Designing a minibinder for an HxlR-type helix-turn-helix protein

The surface covered by this binder consisted of several helices and neighbouring loops on an HTH hxlR-type domain-containing protein from Actinomycetes. It offered nonpolar side chains, accessible backbone groups and a few charges. All structures and binding effects described here were computed rather than measured.

Target sequence: MISPLPRDLFDPACPSNATPFQIGDKWAGMVLVCLEEGPRRFSELRVPLHRVSAKVLAETLRALERDGMVTRTAYDEVPPRVDYALTPLGRTLFPAMDACRAWAAEHLTEVLDARDDYARRGA

Starting binder sequence: SKKSPLEILVEEMHLLGYGYSILETGLILAQGDLREKAKSEEKKKQIDEIFKELYEELAKMFQELRQ

The predicted pose of the binder on its target:
Amino acid sequence: MISPLPRDLFDPACPSNATPFQIGDKWAGMVLVCLEEGPRRFSELRVPLHRVSAKVLAETLRALERDGMVTRTAYDEVPPRVDYALTPLGRTLFPAMDACRAWAAEHLTEVLDARDDYARRGA
Amino acid sequence: SKKSPLEILVEEMHLLGYGYSILETGLILAQGDLREKAKSEEKKKQIDEIFKELYEELAKMFQELRQ
Repeated sequence: MISPLPRDLFDPACPSNATPFQIGDKWAGMVLVCLEEGPRRFSELRVPLHRVSAKVLAETLRALERDGMVTRTAYDEVPPRVDYALTPLGRTLFPAMDACRAWAAEHLTEVLDARDDYARRGA
Repeated sequence: SKKSPLEILVEEMHLLGYGYSILETGLILAQGDLREKAKSEEKKKQIDEIFKELYEELAKMFQELRQ
């Protein structure tokens, strides 16, 4: 039993339009985060990824499946259910993401404090 | 000797695109973490500005790696 994905998971930012990479790669990190706690349906992924068109999200998932990062499982149900889930290979991408997140969260307050101190001195 | 986290990510993915997206997503989540703790709109603006600098530098770094 996993938590619903919040709509504001990636607020306030959107991936940069200046990215040097193809559209399918642009959203890959966010999709992987959405799958971290367990399998999700396409419609569940659309909640935090509401700025991504259905076509682009489907293309991103297809590329991740092609590359072995995500599995797609279709169940014989009425109505049919499709789940997307991380593979063990897909999970290997998180250590670098987590290190970047931790560094920024820990050290950027120090940079901001230094900038405030400098501004107080009138320099 | 051991490879840096960035070098490992690039080799495992075979594509620089995943490396960029993964690191950018980490920064996006950190920006949210810091904004959650911020006590004023002025602090939130400061946070947003420093992250904009980081996104620009990250993109520049990965463009250099592709060459």

The binder had 67 residues in three helices. From its second helix, Ser21 hydrogen-bonded to the backbone of target Asp25, Lys26, Ala28 and Gly29, while nearby side chains lay against target Phe10, Met97 and Cys100. Its third helix reached from target Leu108 to target Phe21. This sequence was the first working design, and each variant was made from and compared with the working design of the moment.

Leu27Val with Asp33Thr was expected to reduce affinity greatly. In the binder's second helix, Leu27 had rested on target Cys100, and Asp33 had formed a salt bridge with target Arg101. The variant could not be placed reliably on the target. Shorter reach and lost charge were both plausible causes, but could not be separated.

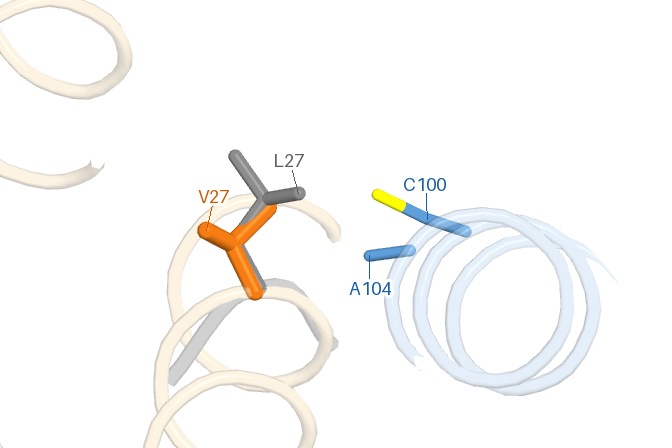
Leu27Val is shown with the old side chain in gray, the new one in orange, and target Cys100 and Ala104 in blue. These views use one predicted model apiece and draw its polar contacts as dashes; the text follows the consensus of the predictions, so the two can differ.

Ile28Thr gave a poorer predicted binder. Like isoleucine, threonine touched target Phe10 and Ala13, but its smaller, more polar side chain probably suited that nonpolar patch less well. Binder Glu24 also lost its hydrogen bond to the backbone of target Ser16, and binder Lys43 its salt bridge with target Asp116.

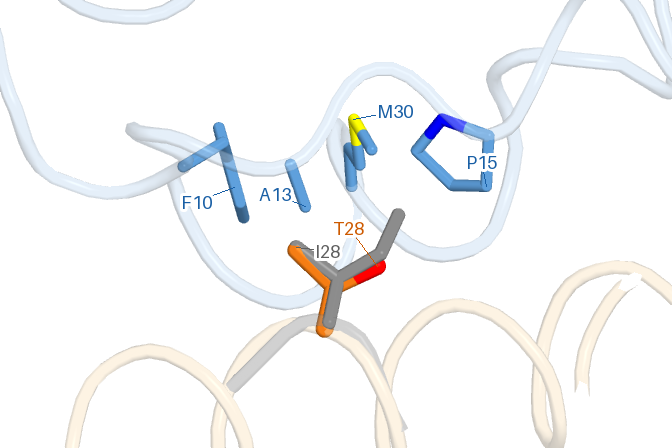
Ile28Thr is shown with target Phe10, Ala13, Pro15 and Met30.

With Glu24Tyr, predicted affinity fell. Glutamate had lain against target Pro15 and bonded to the backbone of Ser16, whereas tyrosine met target Phe21 and Met30. Binder Phe62 lost its own contact with Phe21, suggesting that the new ring disturbed existing packing.

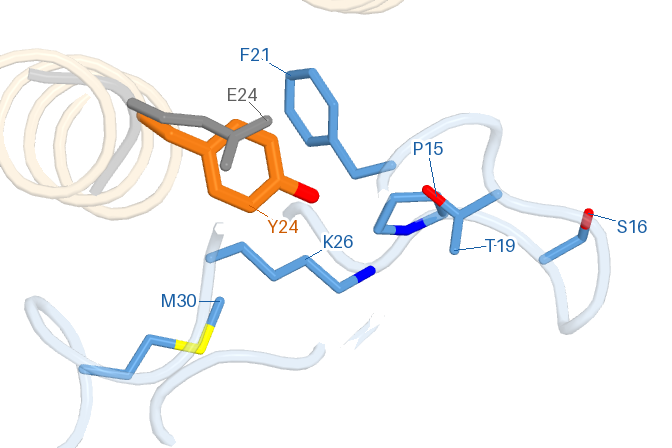
Glu24Tyr is shown with target Pro15, Ser16, Phe21 and Met30.

For Glu24Pro, the predicted effect was negative. Proline traded the glutamate's contacts for one with target Ile23. Binder Tyr20 shifted from target Thr19 and Phe21 to Lys26, and binder Ser21 lost its bond to the backbone of target Asp25. Proline's rigid ring may have reshaped the start of the second helix.

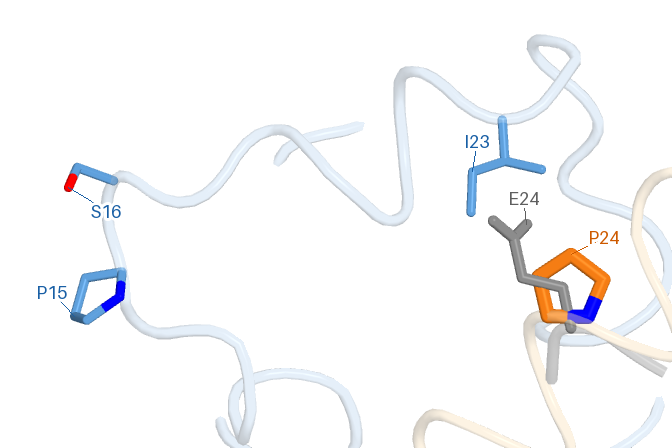
Glu24Pro is shown with target Pro15, Ser16 and Ile23.

Gly26Ala made the design far less likely to bind, by the model. Glycine had only grazed target Met97 and Arg101, while alanine pressed against both and against Cys100. However, binder Thr25 lost contact with target Met97, and binder Phe51 with target Ala104. Even a methyl group apparently held the helices apart here.

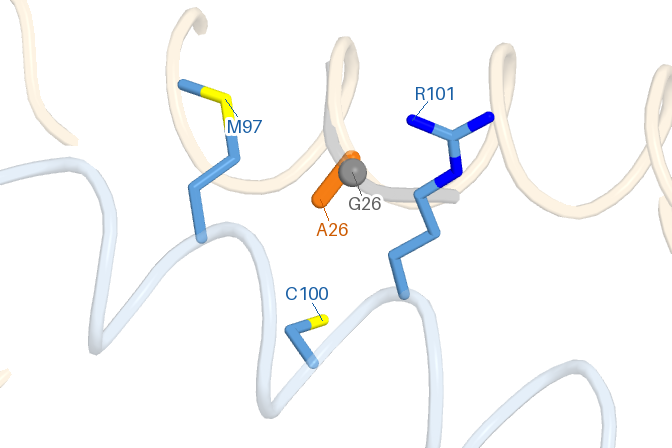
Gly26Ala is shown with target Met97, Cys100 and Arg101.

Ile22Glu with Asp33Glu sharply lowered predicted affinity. Binder Ile22 had sat against target Leu93 and Met97, and binder Asp33 had paired with target Arg101. No dependable bound arrangement emerged for the variant. Placing a charge in a nonpolar site was a likely cost, although the longer acid at position 33 may also have contributed.

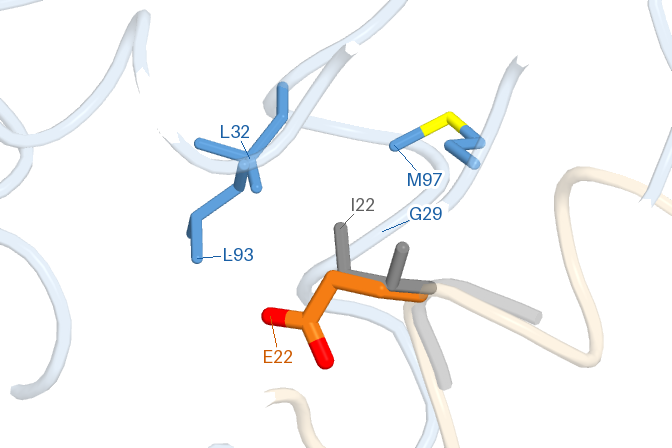
Ile22Glu is shown with target Gly29, Leu32, Leu93 and Met97.

Gly26Ser with Phe62Tyr produced a much poorer predicted binder. Serine bonded to the backbone of target Met97 and touched Cys100, while tyrosine kept little of the phenylalanine's contact with target Phe21. As with alanine at position 26, binder Phe51 came away from target Ala104. That suggested crowding again, though the tyrosine's share was unknown.

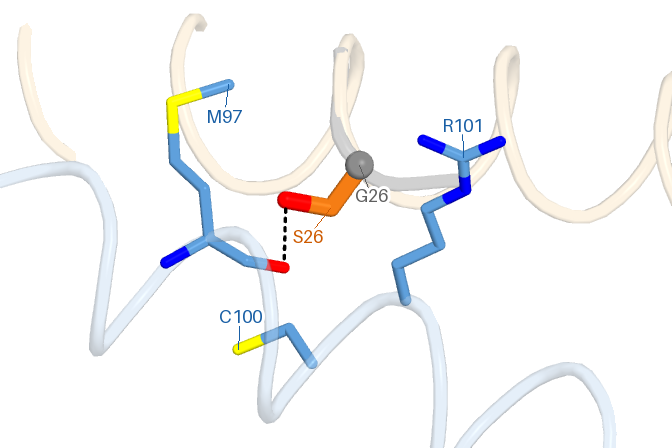
Gly26Ser is shown with target Met97, Cys100 and Arg101.

Gln63Glu was expected to enhance affinity, and this variant became the working design. Near the end of the third helix, glutamine had leaned on target Pro20, which glutamate hardly reached. The gains appeared in the binder's first helix, where Pro5 and Leu6 met target Trp103 and Leu9 met target Ala96. This nonpolar packing may have helped, but the local contacts did not explain how it arose.

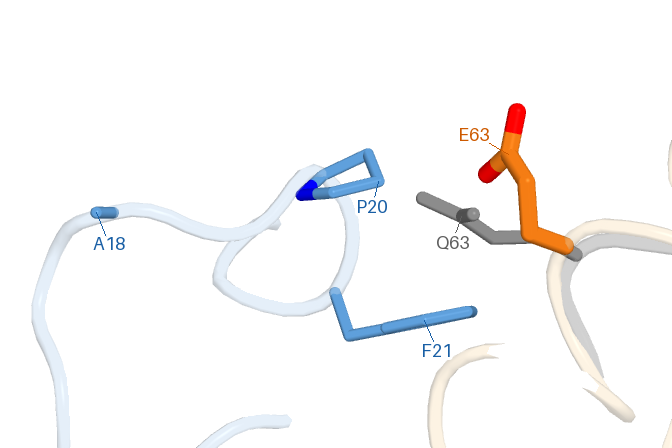
Gln63Glu is shown with target Ala18, Pro20 and Phe21.

With Tyr20Pro and Gln46Glu, predicted affinity rose, and both changes were carried forward. Proline gave up the tyrosine's contact with target Phe21 and only brushed Asp25, while glutamate, in the third helix, lay more fully against target Leu112 than glutamine had. Proline often suits the very beginning of a helix, where binder position 20 sat, but neither change could be credited alone.

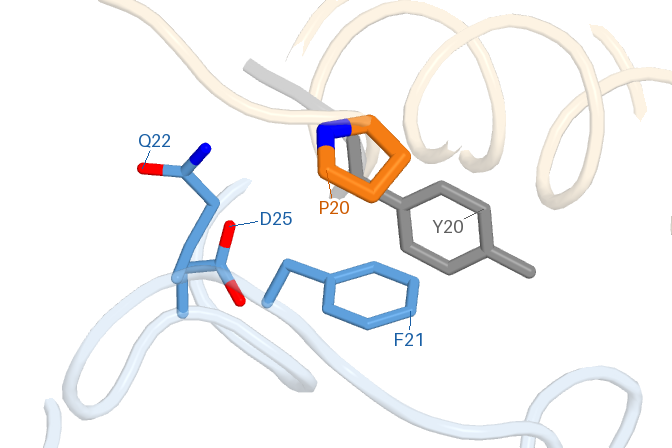
Tyr20Pro is shown with target Phe21, Gln22 and Asp25.

Gly19His had a strongly negative predicted effect. In the loop before the second helix, glycine had scarcely touched target Asp25, whereas histidine lay against it and formed a hydrogen bond. Yet binder Tyr18 lost target Met69, and binder Ser21 lost its bond to the backbone of target Ala28. The turn probably depended on a conformation that glycine adopts easily.

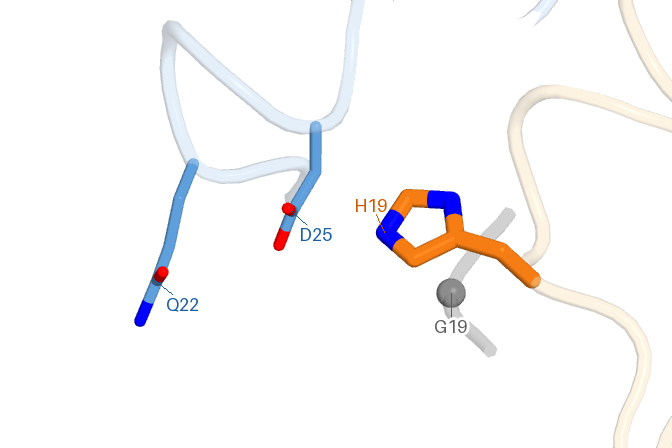
Gly19His is shown with target Gln22 and Asp25.

Leu29Ser was expected to reduce affinity. Leucine had spanned target Phe10, Val33 and Arg101 from the second helix, and serine retained only Arg101. The small polar side chain presumably left the nonpolar pair poorly covered.

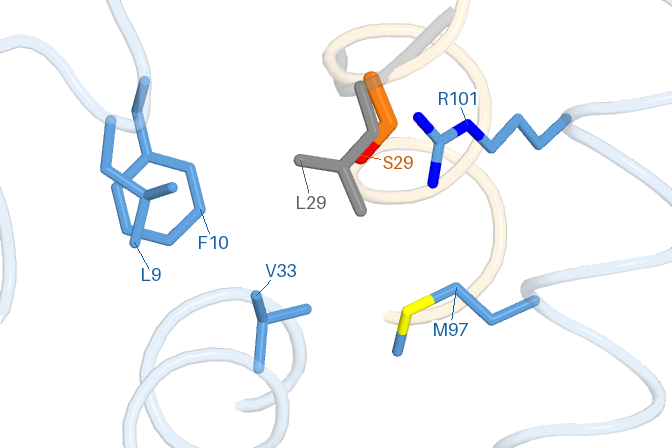
Leu29Ser is shown with target Phe10, Val33 and Arg101.

With Thr25Phe, predicted affinity fell steeply. Threonine had fitted against target Gly29, Met30 and Met97 and bonded to the backbone of Met30. Phenylalanine kept that packing and reached target Phe10, but the hydrogen bond disappeared, and binder Ile28 and Leu29 both lost Phe10. The large ring seemed to gain its contact at its neighbours' expense.

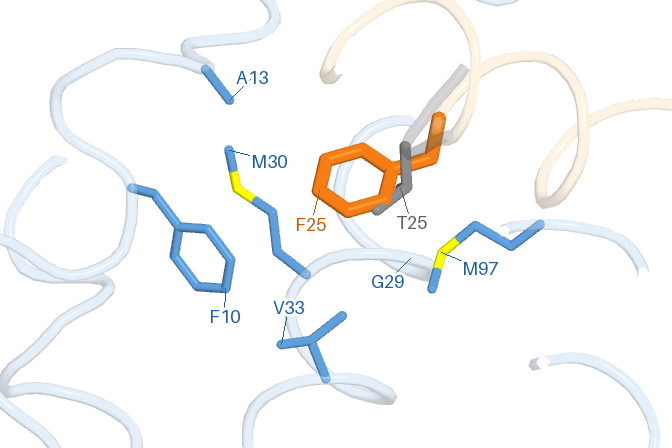
Thr25Phe is shown with target Phe10, Gly29, Met30 and Met97.

Glu46Asp left predicted affinity about the same and was not kept. The shorter acid preserved the charge but largely withdrew from target Leu112, suggesting that this contact contributed little.

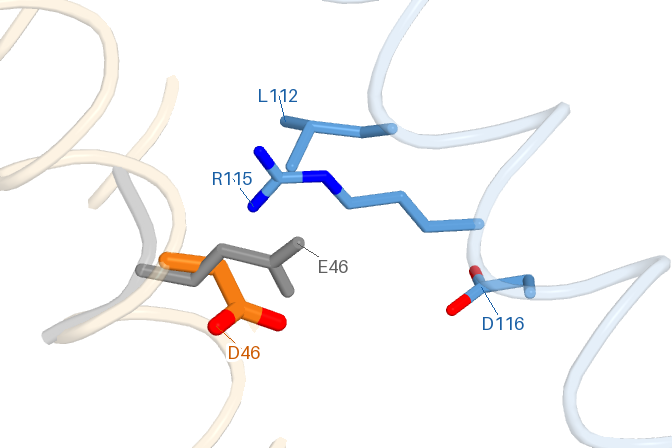
Glu46Asp is shown with target Leu112, Arg115 and Asp116.

Pro5Lys with Glu24Asp had an essentially neutral predicted effect, so the working design stood. Lysine lay on target Trp103 as proline had, while aspartate gave up the glutamate's contacts with target Pro15 and Ser16. Unless lysine compensated, those contacts were dispensable, and the earlier tyrosine and proline at binder position 24 more likely suffered from their bulk or rigidity.

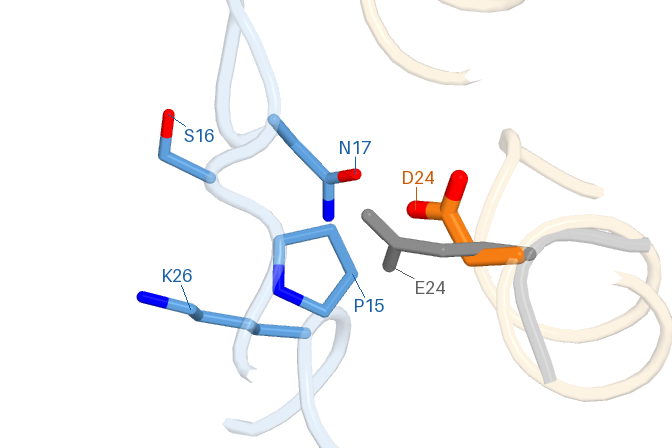
Glu24Asp is shown with target Pro15, Ser16, Asn17 and Lys26.

The Tyr55Phe variant was about as likely to bind, by the model, and was not adopted. This third-helix tyrosine had only skimmed target Pro15, and phenylalanine made no lasting contact, so the hydroxyl appeared to matter little.

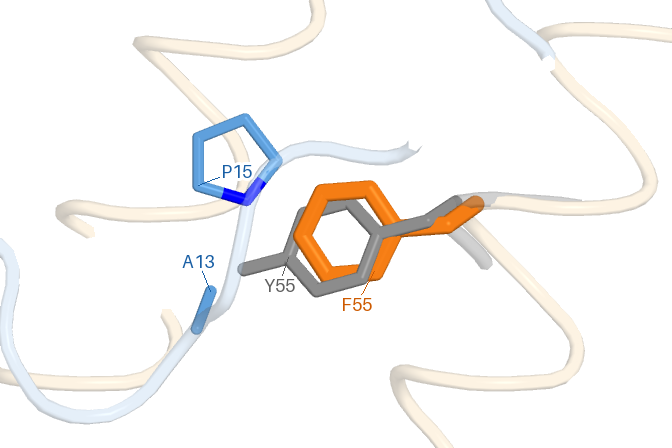
Tyr55Phe is shown with target Ala13 and Pro15.

Asp33Glu with Ile47Pro was expected to reduce affinity severely. Binder Asp33 had paired with target Arg101, while binder Ile47 had made only glancing contact with target Leu112. The variant's position on the target was uncertain. Proline probably disrupted the third helix, although Asp33Glu, never tested alone, could not be cleared.

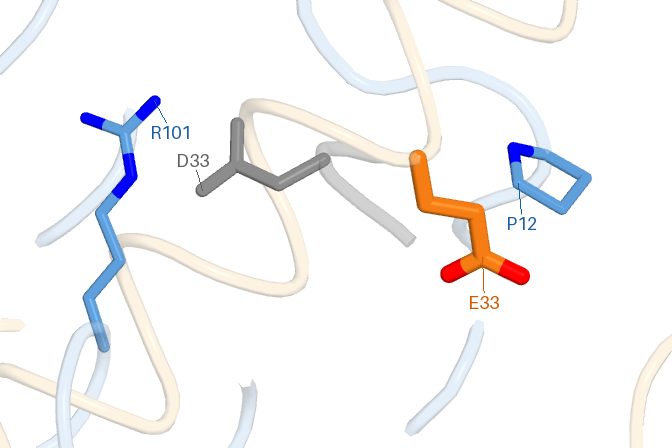
Asp33Glu is shown near target Pro12 and Arg101, with the variant laid onto the earlier design's pose.

Leu34Ala with Ile50Val gave a better predicted binder, which became the working design. Leucine had contacted target Ala105 and Leu108, whereas alanine just grazed Leu108. Valine kept the isoleucine's contact with target Leu108 but released Leu112. Elsewhere, binder Met13 gained target Ala96 and binder Leu54 gained target His107. Together, the smaller side chains may have let the helices settle more comfortably against the target.

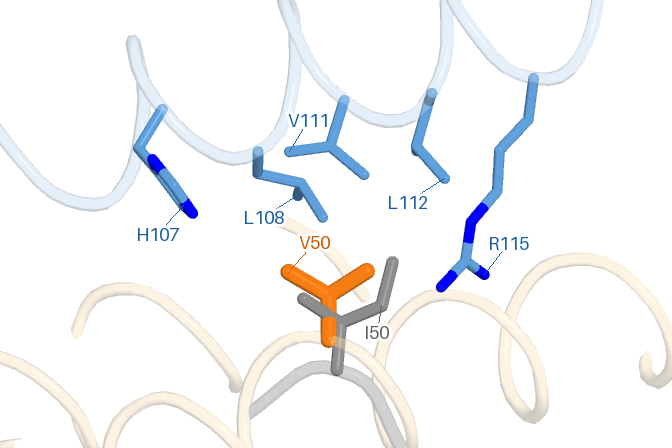
Ile50Val is shown with target His107, Leu108, Val111, Leu112 and Arg115.

With Tyr55Lys and Lys60Glu, predicted affinity hardly moved, and neither change was retained. Neither original residue had a persistent target contact in the working design. The new lysine only brushed target Ala13 and Cys14, and the glutamate found no regular partner, consistent with both positions being peripheral.

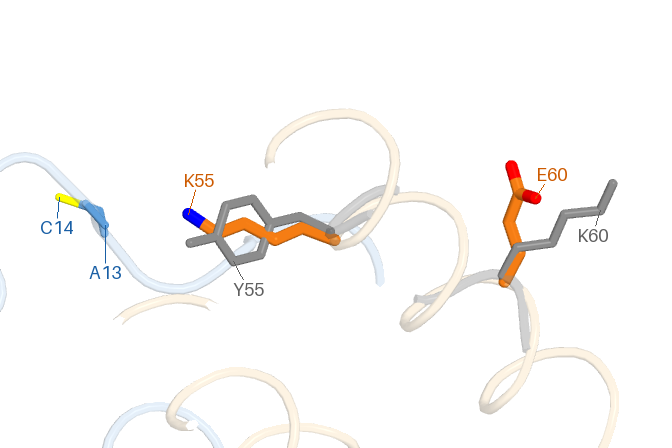
Tyr55Lys and Lys60Glu are shown with target Ala13 and Cys14.

The best design overall carried Tyr20Pro, Leu34Ala, Gln46Glu, Ile50Val and Gln63Glu. It was a far better predicted binder than the starting sequence, and its interface was modelled with confidence.

Final binder sequence: SKKSPLEILVEEMHLLGYGPSILETGLILAQGDAREKAKSEEKKKEIDEVFKELYEELAKMFEELRQ

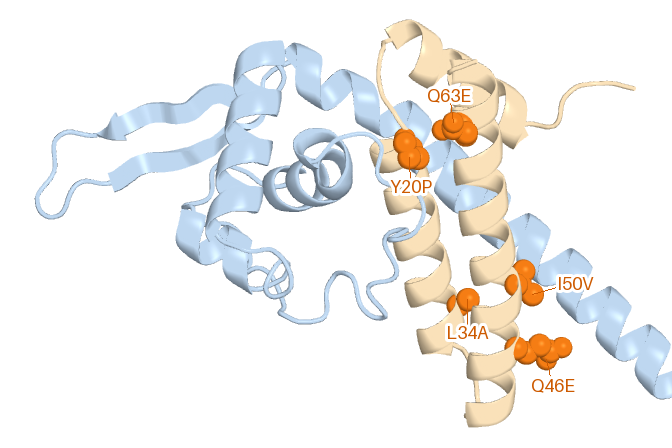
The whole final complex is shown with the target in pale blue, the binder in pale orange, and the side chains that differ from the start as orange spheres.

For this target, the predictions favored a closely fitting second helix. Binder Ser21 and Thr25 supplied small polar side chains where hydrogen bonds formed to the target backbone. Nonpolar binder Ile22 covered target Leu93 and Met97, binder Leu23 and Leu27 covered target Cys100, and binder Ile28 and Leu29 covered target Phe10. Binder Asp33 paired with target Arg101, though its separate value was untested. Glycine was preferred over the replacements tried at binder positions 19 and 26.

Around that core, the favored design laid its first helix against target Ala96 and Trp103, its Val50 and Phe51 against target Leu108, and its Pro20 and Phe62 against target Phe21. It had compact side chains at binder positions 34 and 50 and acids at 24, 46 and 63, while positions 5, 55 and 60 appeared tolerant. The predictions argued against polar side chains on the nonpolar patches, added bulk at binder positions 19 and 24 to 26, and proline at 24 or, probably, 47. A new contact tended not to raise predicted affinity when it came at the cost of the core's existing fit.